The starting design is an antibody Fv, a pair of heavy and light variable domains, set against a DNA-packaging protein from Eubacteriales. The target sequence may represent just one domain of that protein.

Target: MLEKIKLSMRITHNKLDYDISANIDACLCDLTRVGVVTAEKENDPLIIKSAELYCKWQYNYDGGAERYERAYVALRDSLSLCGDYNAK

Starting design: VH: QVQLVQSGAEVKKPGSSVKVSCKASGGTLNNYKIGWVRQAPGQGLEWVGSVFPLRGSTNYARKFQGRVTITADKSSNIAYMELTSLRFEDTAVYYCARMEKYPPGPGQGIRDYGLGVWGQGTTVTVSS VL: QSALTQPPSASGSPGQSVTISCTGTYNDGIDLDYVSWYQQHAGKVPKLMIFEVSKRPSGVPDRFSGSKSGNTASLTVSGLQAEDEADYYCSSIDLKDQATVFGGGTKLTVL

The predicted pose of the binder on its target:
Amino acid sequence: MLEKIKLSMRITHNKLDYDISANIDACLCDLTRVGVVTAEKENDPLIIKSAELYCKWQYNYDGGAERYERAYVALRDSLSLCGDYNAK
Amino acid sequence: QVQLVQSGAEVKKPGSSVKVSCKASGGTLNNYKIGWVRQAPGQGLEWVGSVFPLRGSTNYARKFQGRVTITADKSSNIAYMELTSLRFEDTAVYYCARMEKYPPGPGQGIRDYGLGVWGQGTTVTVSS
Amino acid sequence: QSALTQPPSASGSPGQSVTISCTGTYNDGIDLDYVSWYQQHAGKVPKLMIFEVSKRPSGVPDRFSGSKSGNTASLTVSGLQAEDEADYYCSSIDLKDQATVFGGGTKLTVL
């Protein structure tokens, strides 16, 4: 997951790996908080997309933080209602 | 308020293994990186490694790579540290601690900022 | 041997200020922007006093302050009190390993 997030943000070095990993972790915590199942889904395209949007929001990628926040919240809330992604 | 309660003291022979447990009460471990820090008698603090229970991702200090396994059982709210091929110099107090998080500001992301909650420590003695 | 170097001891009289240094090496990938400071009284568990160079957790008195310049971070204890007598450890992140590292510790004595 980390390498895919770095690629989407055009990061080619390792100096932010510690921070980006912490934000991926924070994203998965927030997904779990609203009932999205994340266990064994680190390769799931929509879980990866959620983490990408979350990190672009948190780091204000290309000055688009508000757009990425809205996109993240919309995807997160949609997944929480989807039977393939929720605990029930 | 979260408390971390560790398993009791252990006396082990060289070449054996030890598994220390760390159970949280008053909160969950699952959303936090859980670190393990040791302190040999009269010595300083030394990082052993960590686990993030929600992902199962681990980080081990180079010194312990190949001898340490850090795990978590999300359902029981317990983290474990297992150290193998014990040596006399592994005699220490072993602490678990929770890594705290905060947002430093806009555009800076979320950061892990320090070990804010500590277990009481587990004394491991390696002796013949 | 730690990649973060602290003096083994420091001392001061009540009411004075004492500064404890924590020096990294640039070649080891240590990022002092992540520096934390821990206080440990004899026989007790460590307590987080400073994080991210200069920030204090809730409940830590403002007489504890942190700073950095170049490859050296500093903890300053002003208005020194008897209960400040303890061991102090700096900590940061080794970016190569994405791992925590501790300094060797400084024994602070209040005279």
């Amino acid at each position: 997951m980390l390498e895919k997030i770095k690629l989407s943000m055009r990061i080619t070095h390792n100096k932010l790996d510690y921070d980006i990993s912490a934000n991926i972790d924070a994203c998965l915590c927030d997904l779990t908080r609203v009932g999205v199942v994340t266990a064994e889904k680190e390769n799931d395209p929509l879980i990866i997309k959620s983490a990408e949007l979350y990190c672009k929001w948190q780091y204000n990628y290309d000055g688009g933080a508000e757009r990425y926040e809205r996109a993240y919240v919309a995807l997160r809330d949609s997944l929480s209602l989807c039977g393939d992604y929720n605990a029930k | 308020q979260v408390q971390l309660v560790q398993s009791g003291a252990e006396v082990k022979k060289p070449g054996s293994s030890v598994k220390v447990s760390c159970k949280a009460s008053g909160g969950t471990l699952n959303n936090y990186k859980i670190g393990w820090v040791r302190q040999a008698p009269g010595q300083g603090l030394e990082w052993v490694g960590s686990v993030f229970p929600l992902r199962g991702s681990t980080n081990y200090a180079r010194k312990f790579q190949g001898r340490v396994t850090i795990t978590a059982d999300k359902s029981s709210n317990i983290a474990y540290m297992e150290l193998t091929s014990l040596r006399f110099e592994d005699t220490a107090v072993y602490y678990c601690a929770r890594m705290e998080k905060y947002p430093p500001g806009p555009g800076q992301g979320i950061r892990d900022y320090g070990l804010g909650v500590w277990g009481q420590g587990t004394t491991v003695t390696v002796s013949s | 041997q730690s990649a973060l170097t602290q003096p083994p001891s420091a001392s001061g009289s009540p009411g004075q200020s004492v500064t404890i240094s924590c020096t990294g090496t640039y070649n080891d990938g240590i990022d002092l922007d992540y520096v934390s400071w821990y206080q440990q009284h004899a026989g007790k568990v460590p307590k987080l006093m400073i994080f991210e160079v200069s920030k204090r957790p809730s409940g830590v008195p403002d007489r504890f302050s942190g700073s950095k310049s170049g490859n050296t971070a500093s903890l300053t204890v002003s208005g020194l009190q008897a209960e400040d007598e303890a061991d102090y450890y700096c900590s940061s992140i080794d970016l190569k390993d994405q791992a925590t590292v501790f300094g060797g510790g400084t024994k602070l004595t209040v005279l």

Every structure and every effect on binding described here is computed, and none has been measured. Residues are numbered sequentially along each chain, with no antibody numbering scheme, and the binder's are marked heavy or light.

The Fv sits along a mostly helical surface. At one end, heavy N31 in CDR-H1 touches target C29, while CDR-H2 lays heavy F52 against target D25 and C29 and heavy L54 against target L28 and C29. Heavy R55 rests on target D25 and L28 and forms salt bridges with D25 and the loop residue E42. In the middle, heavy I110 of CDR-H3 meets target A26.

At the other end, light Y34 of CDR-L1 lies against target Y18 and D19 and hydrogen-bonds to D19. From CDR-L3, light I93 contacts target Y18, and light Q98 contacts target D17 and Y18, with a hydrogen bond to the Y18 backbone.

Each candidate is compared with the parent, the best design up to that point. To begin with, that is the starting design.

Give me a call on heavy L54V: keep, cut, or indifferent?

Result: Indifferent; predicted binding is about flat, so the parent stays. Valine is a carbon smaller than leucine but still reaches target L28 and C29. Elsewhere, heavy R55 gains contact with target E42, and light Q98 trades its hydrogen bond to the target Y18 backbone for one to S21. A compact hydrophobic side chain seems sufficient here.

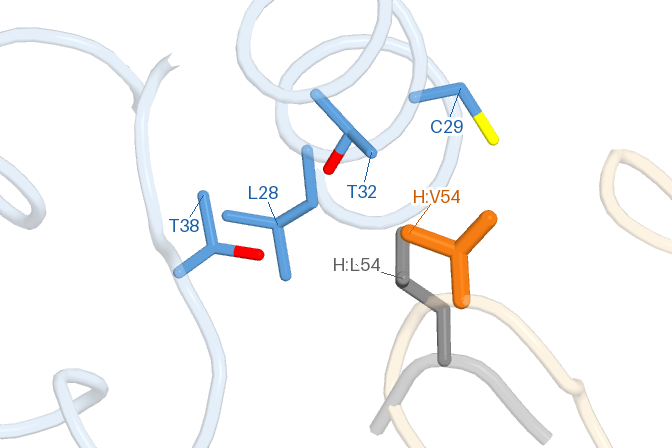
Heavy L54V beside target L28, C29, T32 and T38, with the old side chain gray, the new one orange and the target's residues blue. Only one of the repeated predictions is pictured each time, with dashes for its possible hydrogen bonds; the text follows the consensus of the predictions, so the two can differ.

Is predicted binding worse or better with heavy L54M + light Y34L?

Result: Much worse. The candidate has no reliable placement on the target, so its new contacts are unknown. Methionine puts a longer, more flexible chain where leucine meets target L28 and C29, and leucine at light 34 lacks both the ring that lies against target Y18 and the hydroxyl suited to D19. Either replacement could be responsible.

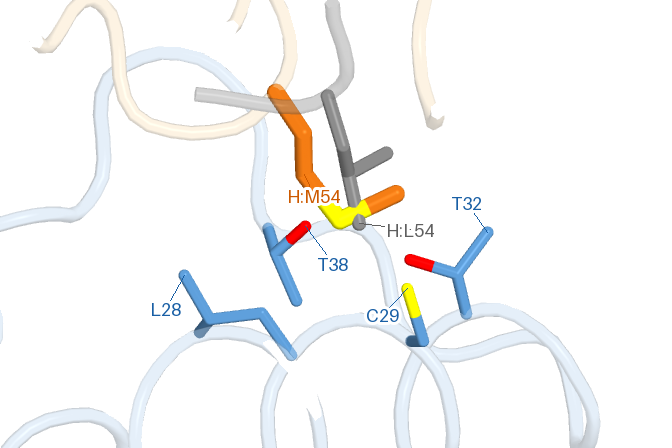
Heavy L54M with target L28, C29, T32 and T38.

What would you expect heavy G109H to do to the strength of binding, if anything?

Result: It is predicted to weaken it. This CDR-H3 glycine only grazes target Q58, and the histidine only grazes target D19, so the contacts explain little. Glycine allows backbone angles that other residues find costly, and the loop may need that freedom.

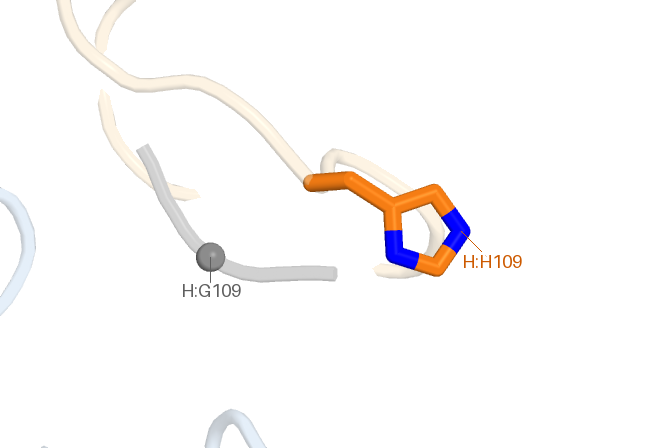
Heavy G109H, with the old binder laid onto the new pose and no target residue near enough to draw.

Now heavy L54W: good idea or bad idea for binding?

Result: Bad idea; predicted binding drops sharply, and no dependable pose emerges. Tryptophan is hydrophobic too, but far bulkier than leucine. Since valine is tolerated, the likely trouble is limited room beside target L28 and C29.

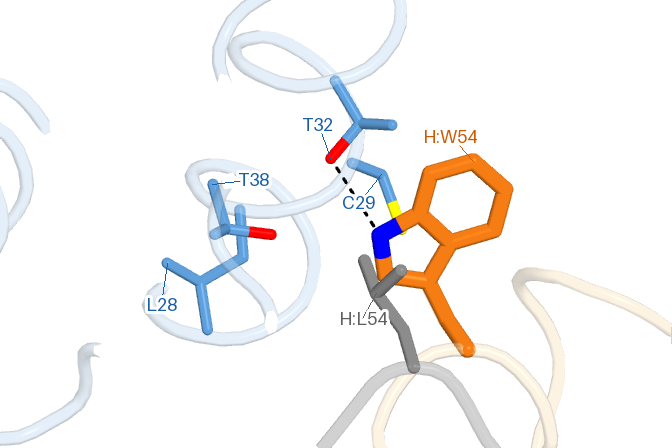
Heavy L54W among target L28, C29, T32 and T38.

Your call on light I93Y: keep, cut, or indifferent?

Result: Cut; modelled binding worsens. Tyrosine touches target Y18 just as isoleucine does, but nearby light Q98 loses both its contact with Y18 and its hydrogen bond to that residue's backbone. A new salt bridge from heavy R111 to target D19 apparently fails to compensate. The larger, hydroxyl-bearing ring may disturb how CDR-L3 fits around Y18.

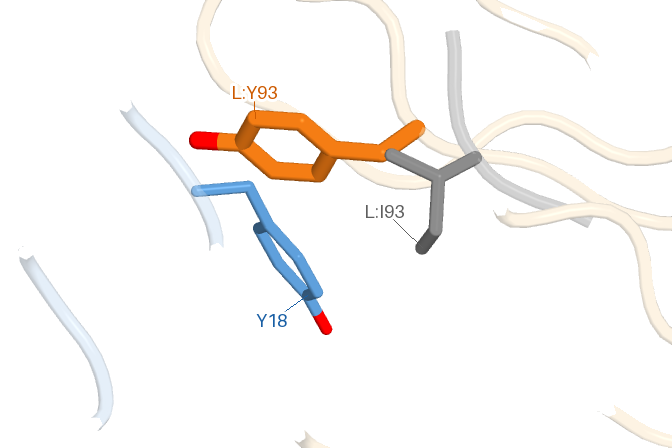
Light I93Y next to target Y18.

Does heavy R55K make predicted binding worse or better?

Result: Far worse, and the complex can no longer be modelled with confidence. Lysine keeps the positive charge, but arginine is longer and ends in a flat guanidinium group that donates hydrogen bonds in several directions. That geometry probably lets it span target D25 and E42 while lying against L28. Charge alone appears insufficient.

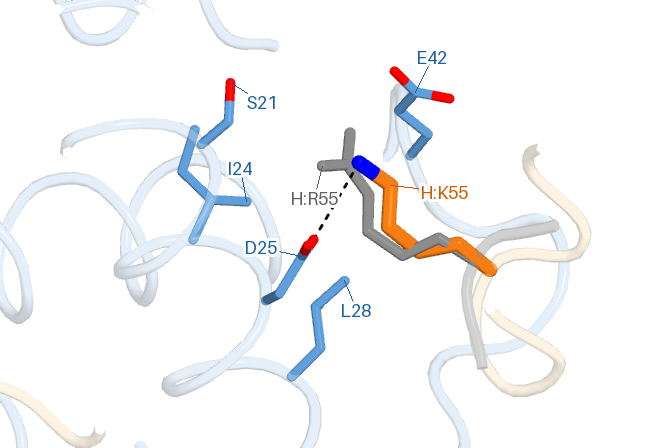
Heavy R55K with target S21, I24, D25, L28 and E42.

Tell me what you would expect from heavy D112E, if anything.

Result: Weaker binding, by the prediction. The CDR-H3 aspartate has no consistent target contact, whereas the longer glutamate hydrogen-bonds to target Y18 and touches Y18 and A22. Heavy Q108 also gains a backbone hydrogen bond with target Q58. However, the glutamate brings its negative charge close to target D25, and heavy L54 loses target L28. Repulsion and lost packing may outweigh the additions.

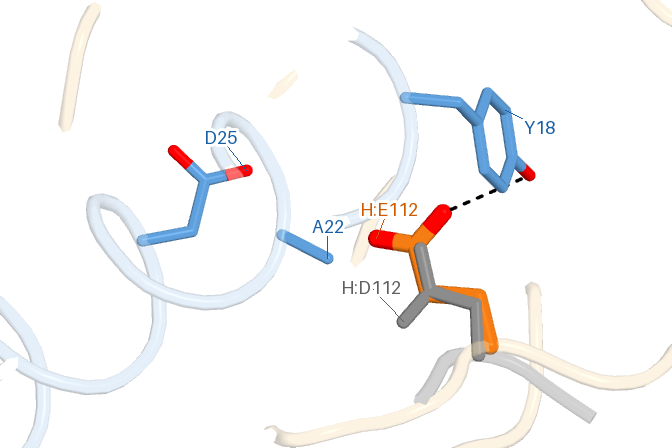
Heavy D112E near target Y18, A22 and D25.

How about heavy R55W + heavy K101H: good idea or bad idea?

Result: Bad idea; computed binding falls steeply, with no trustworthy pose to inspect. Tryptophan cannot form the arginine's salt bridges to target D25 and E42, while heavy K101 in CDR-H3 only brushes target C29 in the parent. Losing the arginine is the likelier cause, though the pair does not isolate it.

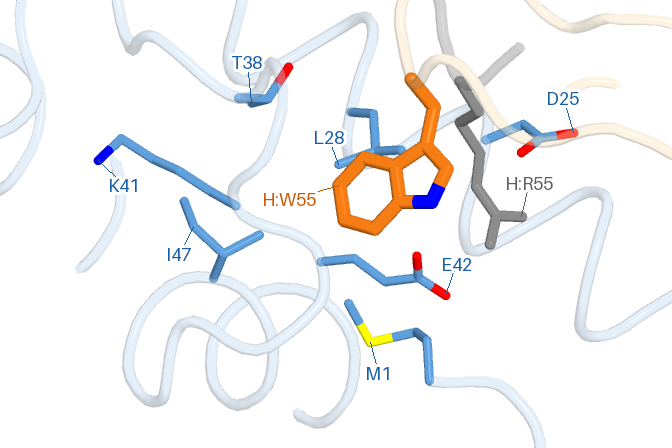
Heavy R55W with target M1, D25, L28, T38, K41, E42 and I47.

Keep, cut, or indifferent: what do you say to heavy F52W?

Result: Cut; predicted binding worsens greatly, and the Fv's position becomes uncertain. Phenylalanine lies against target D25 and C29, a helical turn apart. Tryptophan remains aromatic, but its wider double ring may not fit between that helix and the rest of CDR-H2.

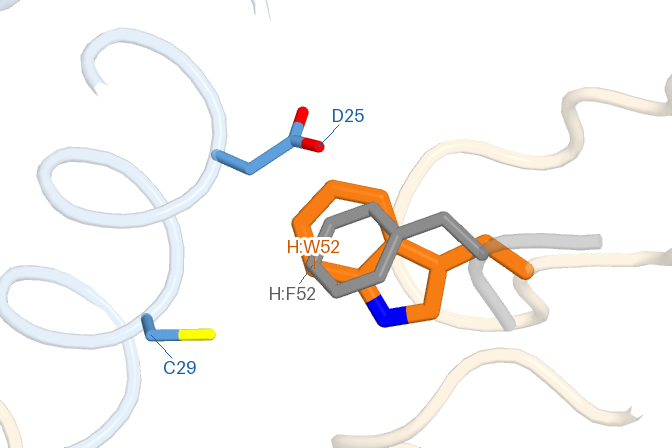
Heavy F52W beside target D25 and C29.

Is modelled binding worse or better with heavy R111N + light Y34V?

Result: Much worse, with no credible docked structure. Heavy R111 in CDR-H3 has no stable target contact in the parent, though its charge may suit this acidic surface. Valine at light 34 is short and cannot supply tyrosine's hydrogen bond to target D19 or its broad face for Y18. The two effects cannot be separated.

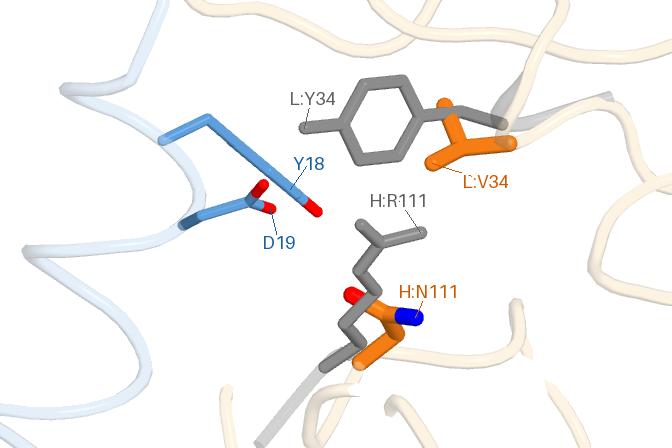
Light Y34V and heavy R111N, laid onto the earlier design's pose, with target Y18 and D19.

What would you expect heavy K101E + heavy R111G to do to binding?

Result: They are predicted to weaken it greatly, leaving the pose unresolved. Direct contacts do not explain this, since the lysine merely skims target C29 and the arginine holds nothing steadily. Together the replacements make CDR-H3 considerably more negative, perhaps a poor match for target D19 and D25. The glycine could also loosen the loop.

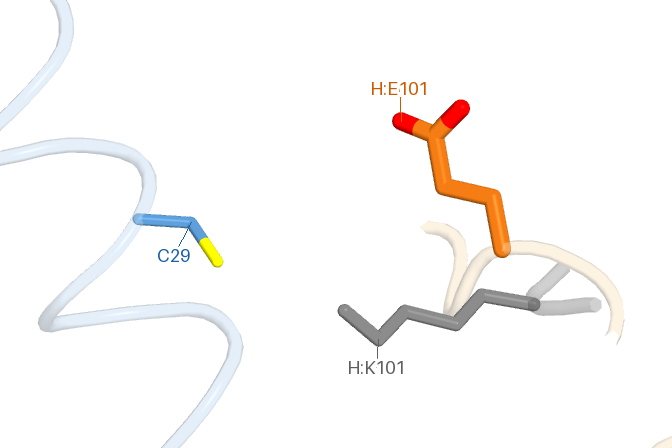
Heavy K101E, laid onto the earlier design's pose, with target C29.

And heavy F52I + light Y34W: good idea or bad idea for binding?

Result: Bad idea; predicted binding drops, and the placement is too uncertain to read contacts from. Isoleucine removes the flat ring facing target D25 and C29. Tryptophan keeps a ring available for target Y18 but lacks the hydroxyl suited to D19. Both ends of the interface change, so neither can take the blame alone.

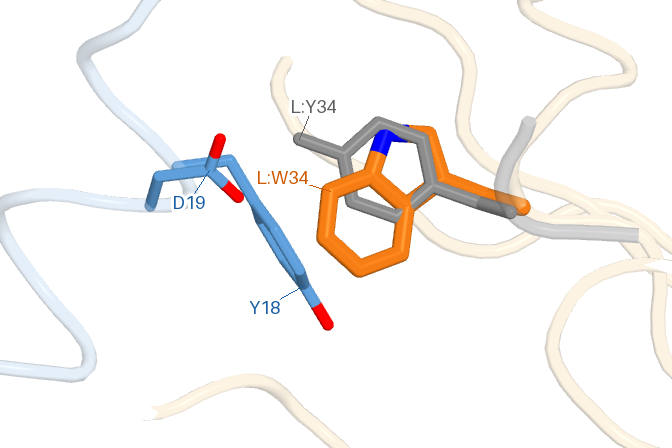
Light Y34W beside target Y18 and D19.

Give me a call on heavy R55E + light Q98L: keep, cut, or indifferent?

Result: Cut; computed binding is far worse, and no convincing pose remains. Glutamate puts a negative charge where arginine pairs with target D25 and E42, which should turn attraction into repulsion. Leucine also removes the polar amide of light Q98, which hydrogen-bonds to the target Y18 backbone. The charge reversal is the stronger suspect, given the other replacements at heavy 55.

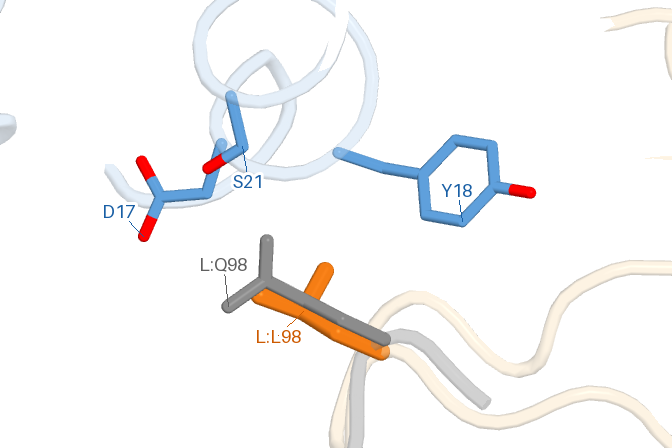
Light Q98L, laid onto the earlier design's pose, with target D17, Y18 and S21.

Is predicted binding worse or better with heavy N31F?

Result: Better, and this candidate becomes the parent. Asparagine touches only target C29, while phenylalanine covers C29 and extends to T32, a turn farther along the helix. A nonpolar ring plausibly suits the cysteine and the threonine's methyl group better than a small amide does. The gain comes even though light Q98 loses its packing with target Y18 and heavy D112 now sits near the like-charged target D25.

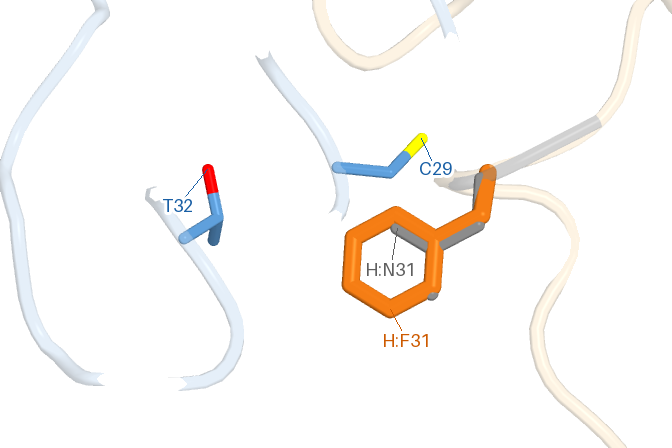
Heavy N31F with target C29 and T32.

What would you expect light I93F + light Q98W to do to binding, if anything?

Result: Essentially nothing, by the prediction, so the parent keeps heavy N31F alone. Phenylalanine preserves the contact with target Y18. Tryptophan spreads over target D17, Y18 and S21 but gives up glutamine's hydrogen bond to the Y18 backbone, while heavy R111 gains contact with target D19. The added surface may simply balance the lost bond.

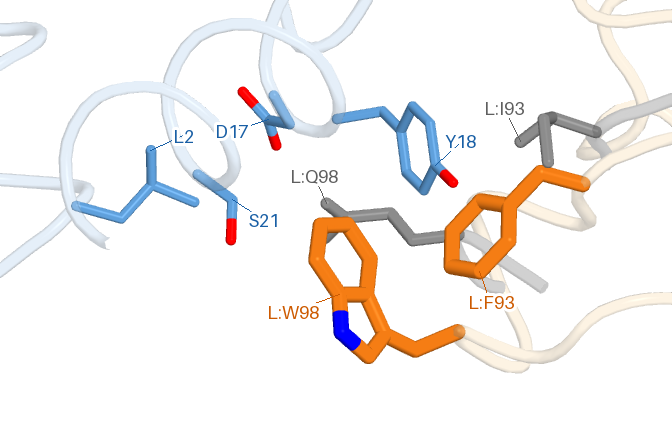
Light Q98W and light I93F with target L2, D17, Y18 and S21.

Take heavy M99R: good idea or bad idea?

Result: Bad idea; modelled binding drops. Both side chains make only glancing contact with target Y18, and light Q98 even regains its packing there, so the contacts do not account for the loss. Heavy 99 lies at the base of CDR-H3, where a charge may be hard to accommodate.

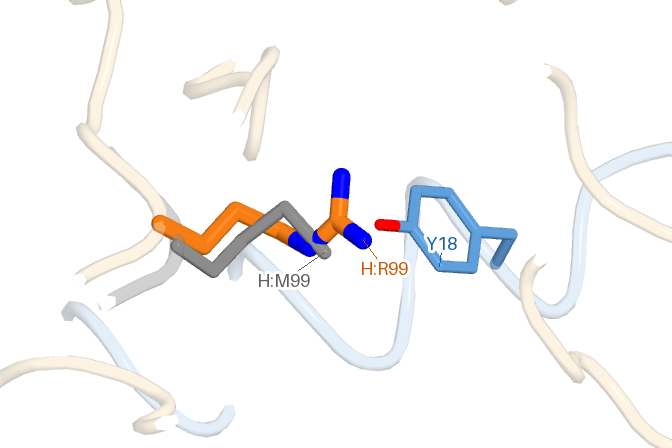
Heavy M99R near target Y18.

Your call on heavy L54F + light I93F: keep, cut, or indifferent?

Result: Cut; predicted binding worsens sharply. Heavy F54 touches target L28, C29 and T32, as leucine does in this parent, and light F93 still meets target Y18. The losses fall on the neighbors: heavy F31 loses target T32, heavy F52 loses C29, and heavy R55 loses L28, although heavy D112 gains a hydrogen bond to target Y18. Crowding at heavy 54 would fit this pattern and the tryptophan result, but that replacement is not tested alone.

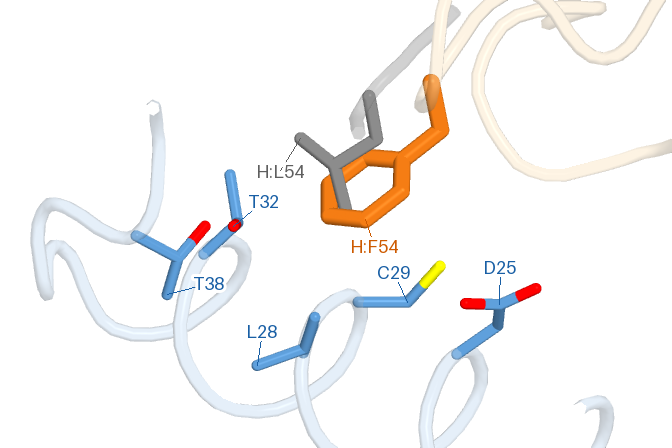
Heavy L54F with target D25, L28, C29, T32 and T38.

Is computed binding worse or better with heavy P103K + light Q98S?

Result: Better, and both replacements are carried forward. The CDR-H3 proline makes no lasting target contact, while lysine hydrogen-bonds to target Q58. Serine at light 98 only brushes target D17 and Y18, giving up glutamine's hydrogen bond, and heavy D112 no longer sits close to target D25. The lysine's reach, a less constrained loop or the smaller serine could each contribute, and the credit belongs to the pair.

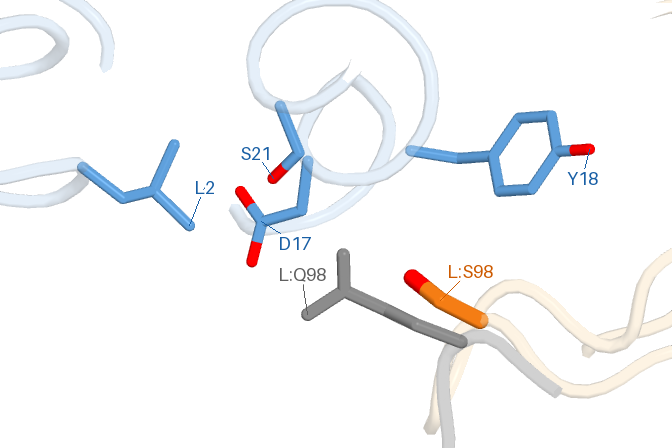
Light Q98S with target L2, D17, Y18 and S21.

The best design overall carries heavy N31F + heavy P103K + light Q98S. It is predicted to bind far better than the starting design, and its interface is modelled with confidence.

Final design: VH: QVQLVQSGAEVKKPGSSVKVSCKASGGTLNFYKIGWVRQAPGQGLEWVGSVFPLRGSTNYARKFQGRVTITADKSSNIAYMELTSLRFEDTAVYYCARMEKYKPGPGQGIRDYGLGVWGQGTTVTVSS VL: QSALTQPPSASGSPGQSVTISCTGTYNDGIDLDYVSWYQQHAGKVPKLMIFEVSKRPSGVPDRFSGSKSGNTASLTVSGLQAEDEADYYCSSIDLKDSATVFGGGTKLTVL

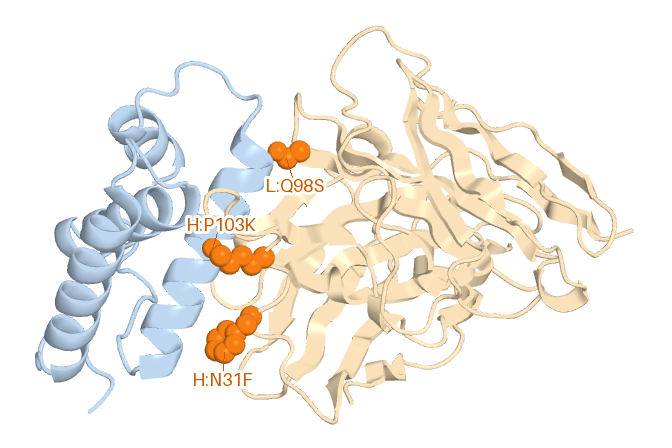
The whole final complex, with the target pale blue, the binder pale orange and the side chains that differ from the start as orange spheres.

So what does this target want from a binder? The predictions favor close-fitting nonpolar cover for target L28, C29 and T32: phenylalanine at heavy 31 and heavy 52, and leucine or valine at heavy 54. They favor arginine at heavy 55 to bridge target D25 and E42, a role in which even lysine fares poorly.

Around target Y18 and D19, they favor tyrosine at light 34, although it is only ever replaced alongside another residue, and isoleucine at light 93. Light 98 appears more permissive, and its hydrogen bond dispensable. In the final CDR-H3, heavy K103 and the backbone of heavy G109 hydrogen-bond to target Q58, heavy I110 rests against target N23 and A26 with a backbone hydrogen bond to N23, and heavy D112 lies against target Y18.

The predictions argue against larger rings at heavy 52 and 54, histidine in place of heavy G109, arginine at heavy 99 and tyrosine at light 93. They also discourage making CDR-H3 more negative or extending an acidic side chain toward target D25. New contacts do not guarantee better predicted binding, so check what each replacement costs its neighbors.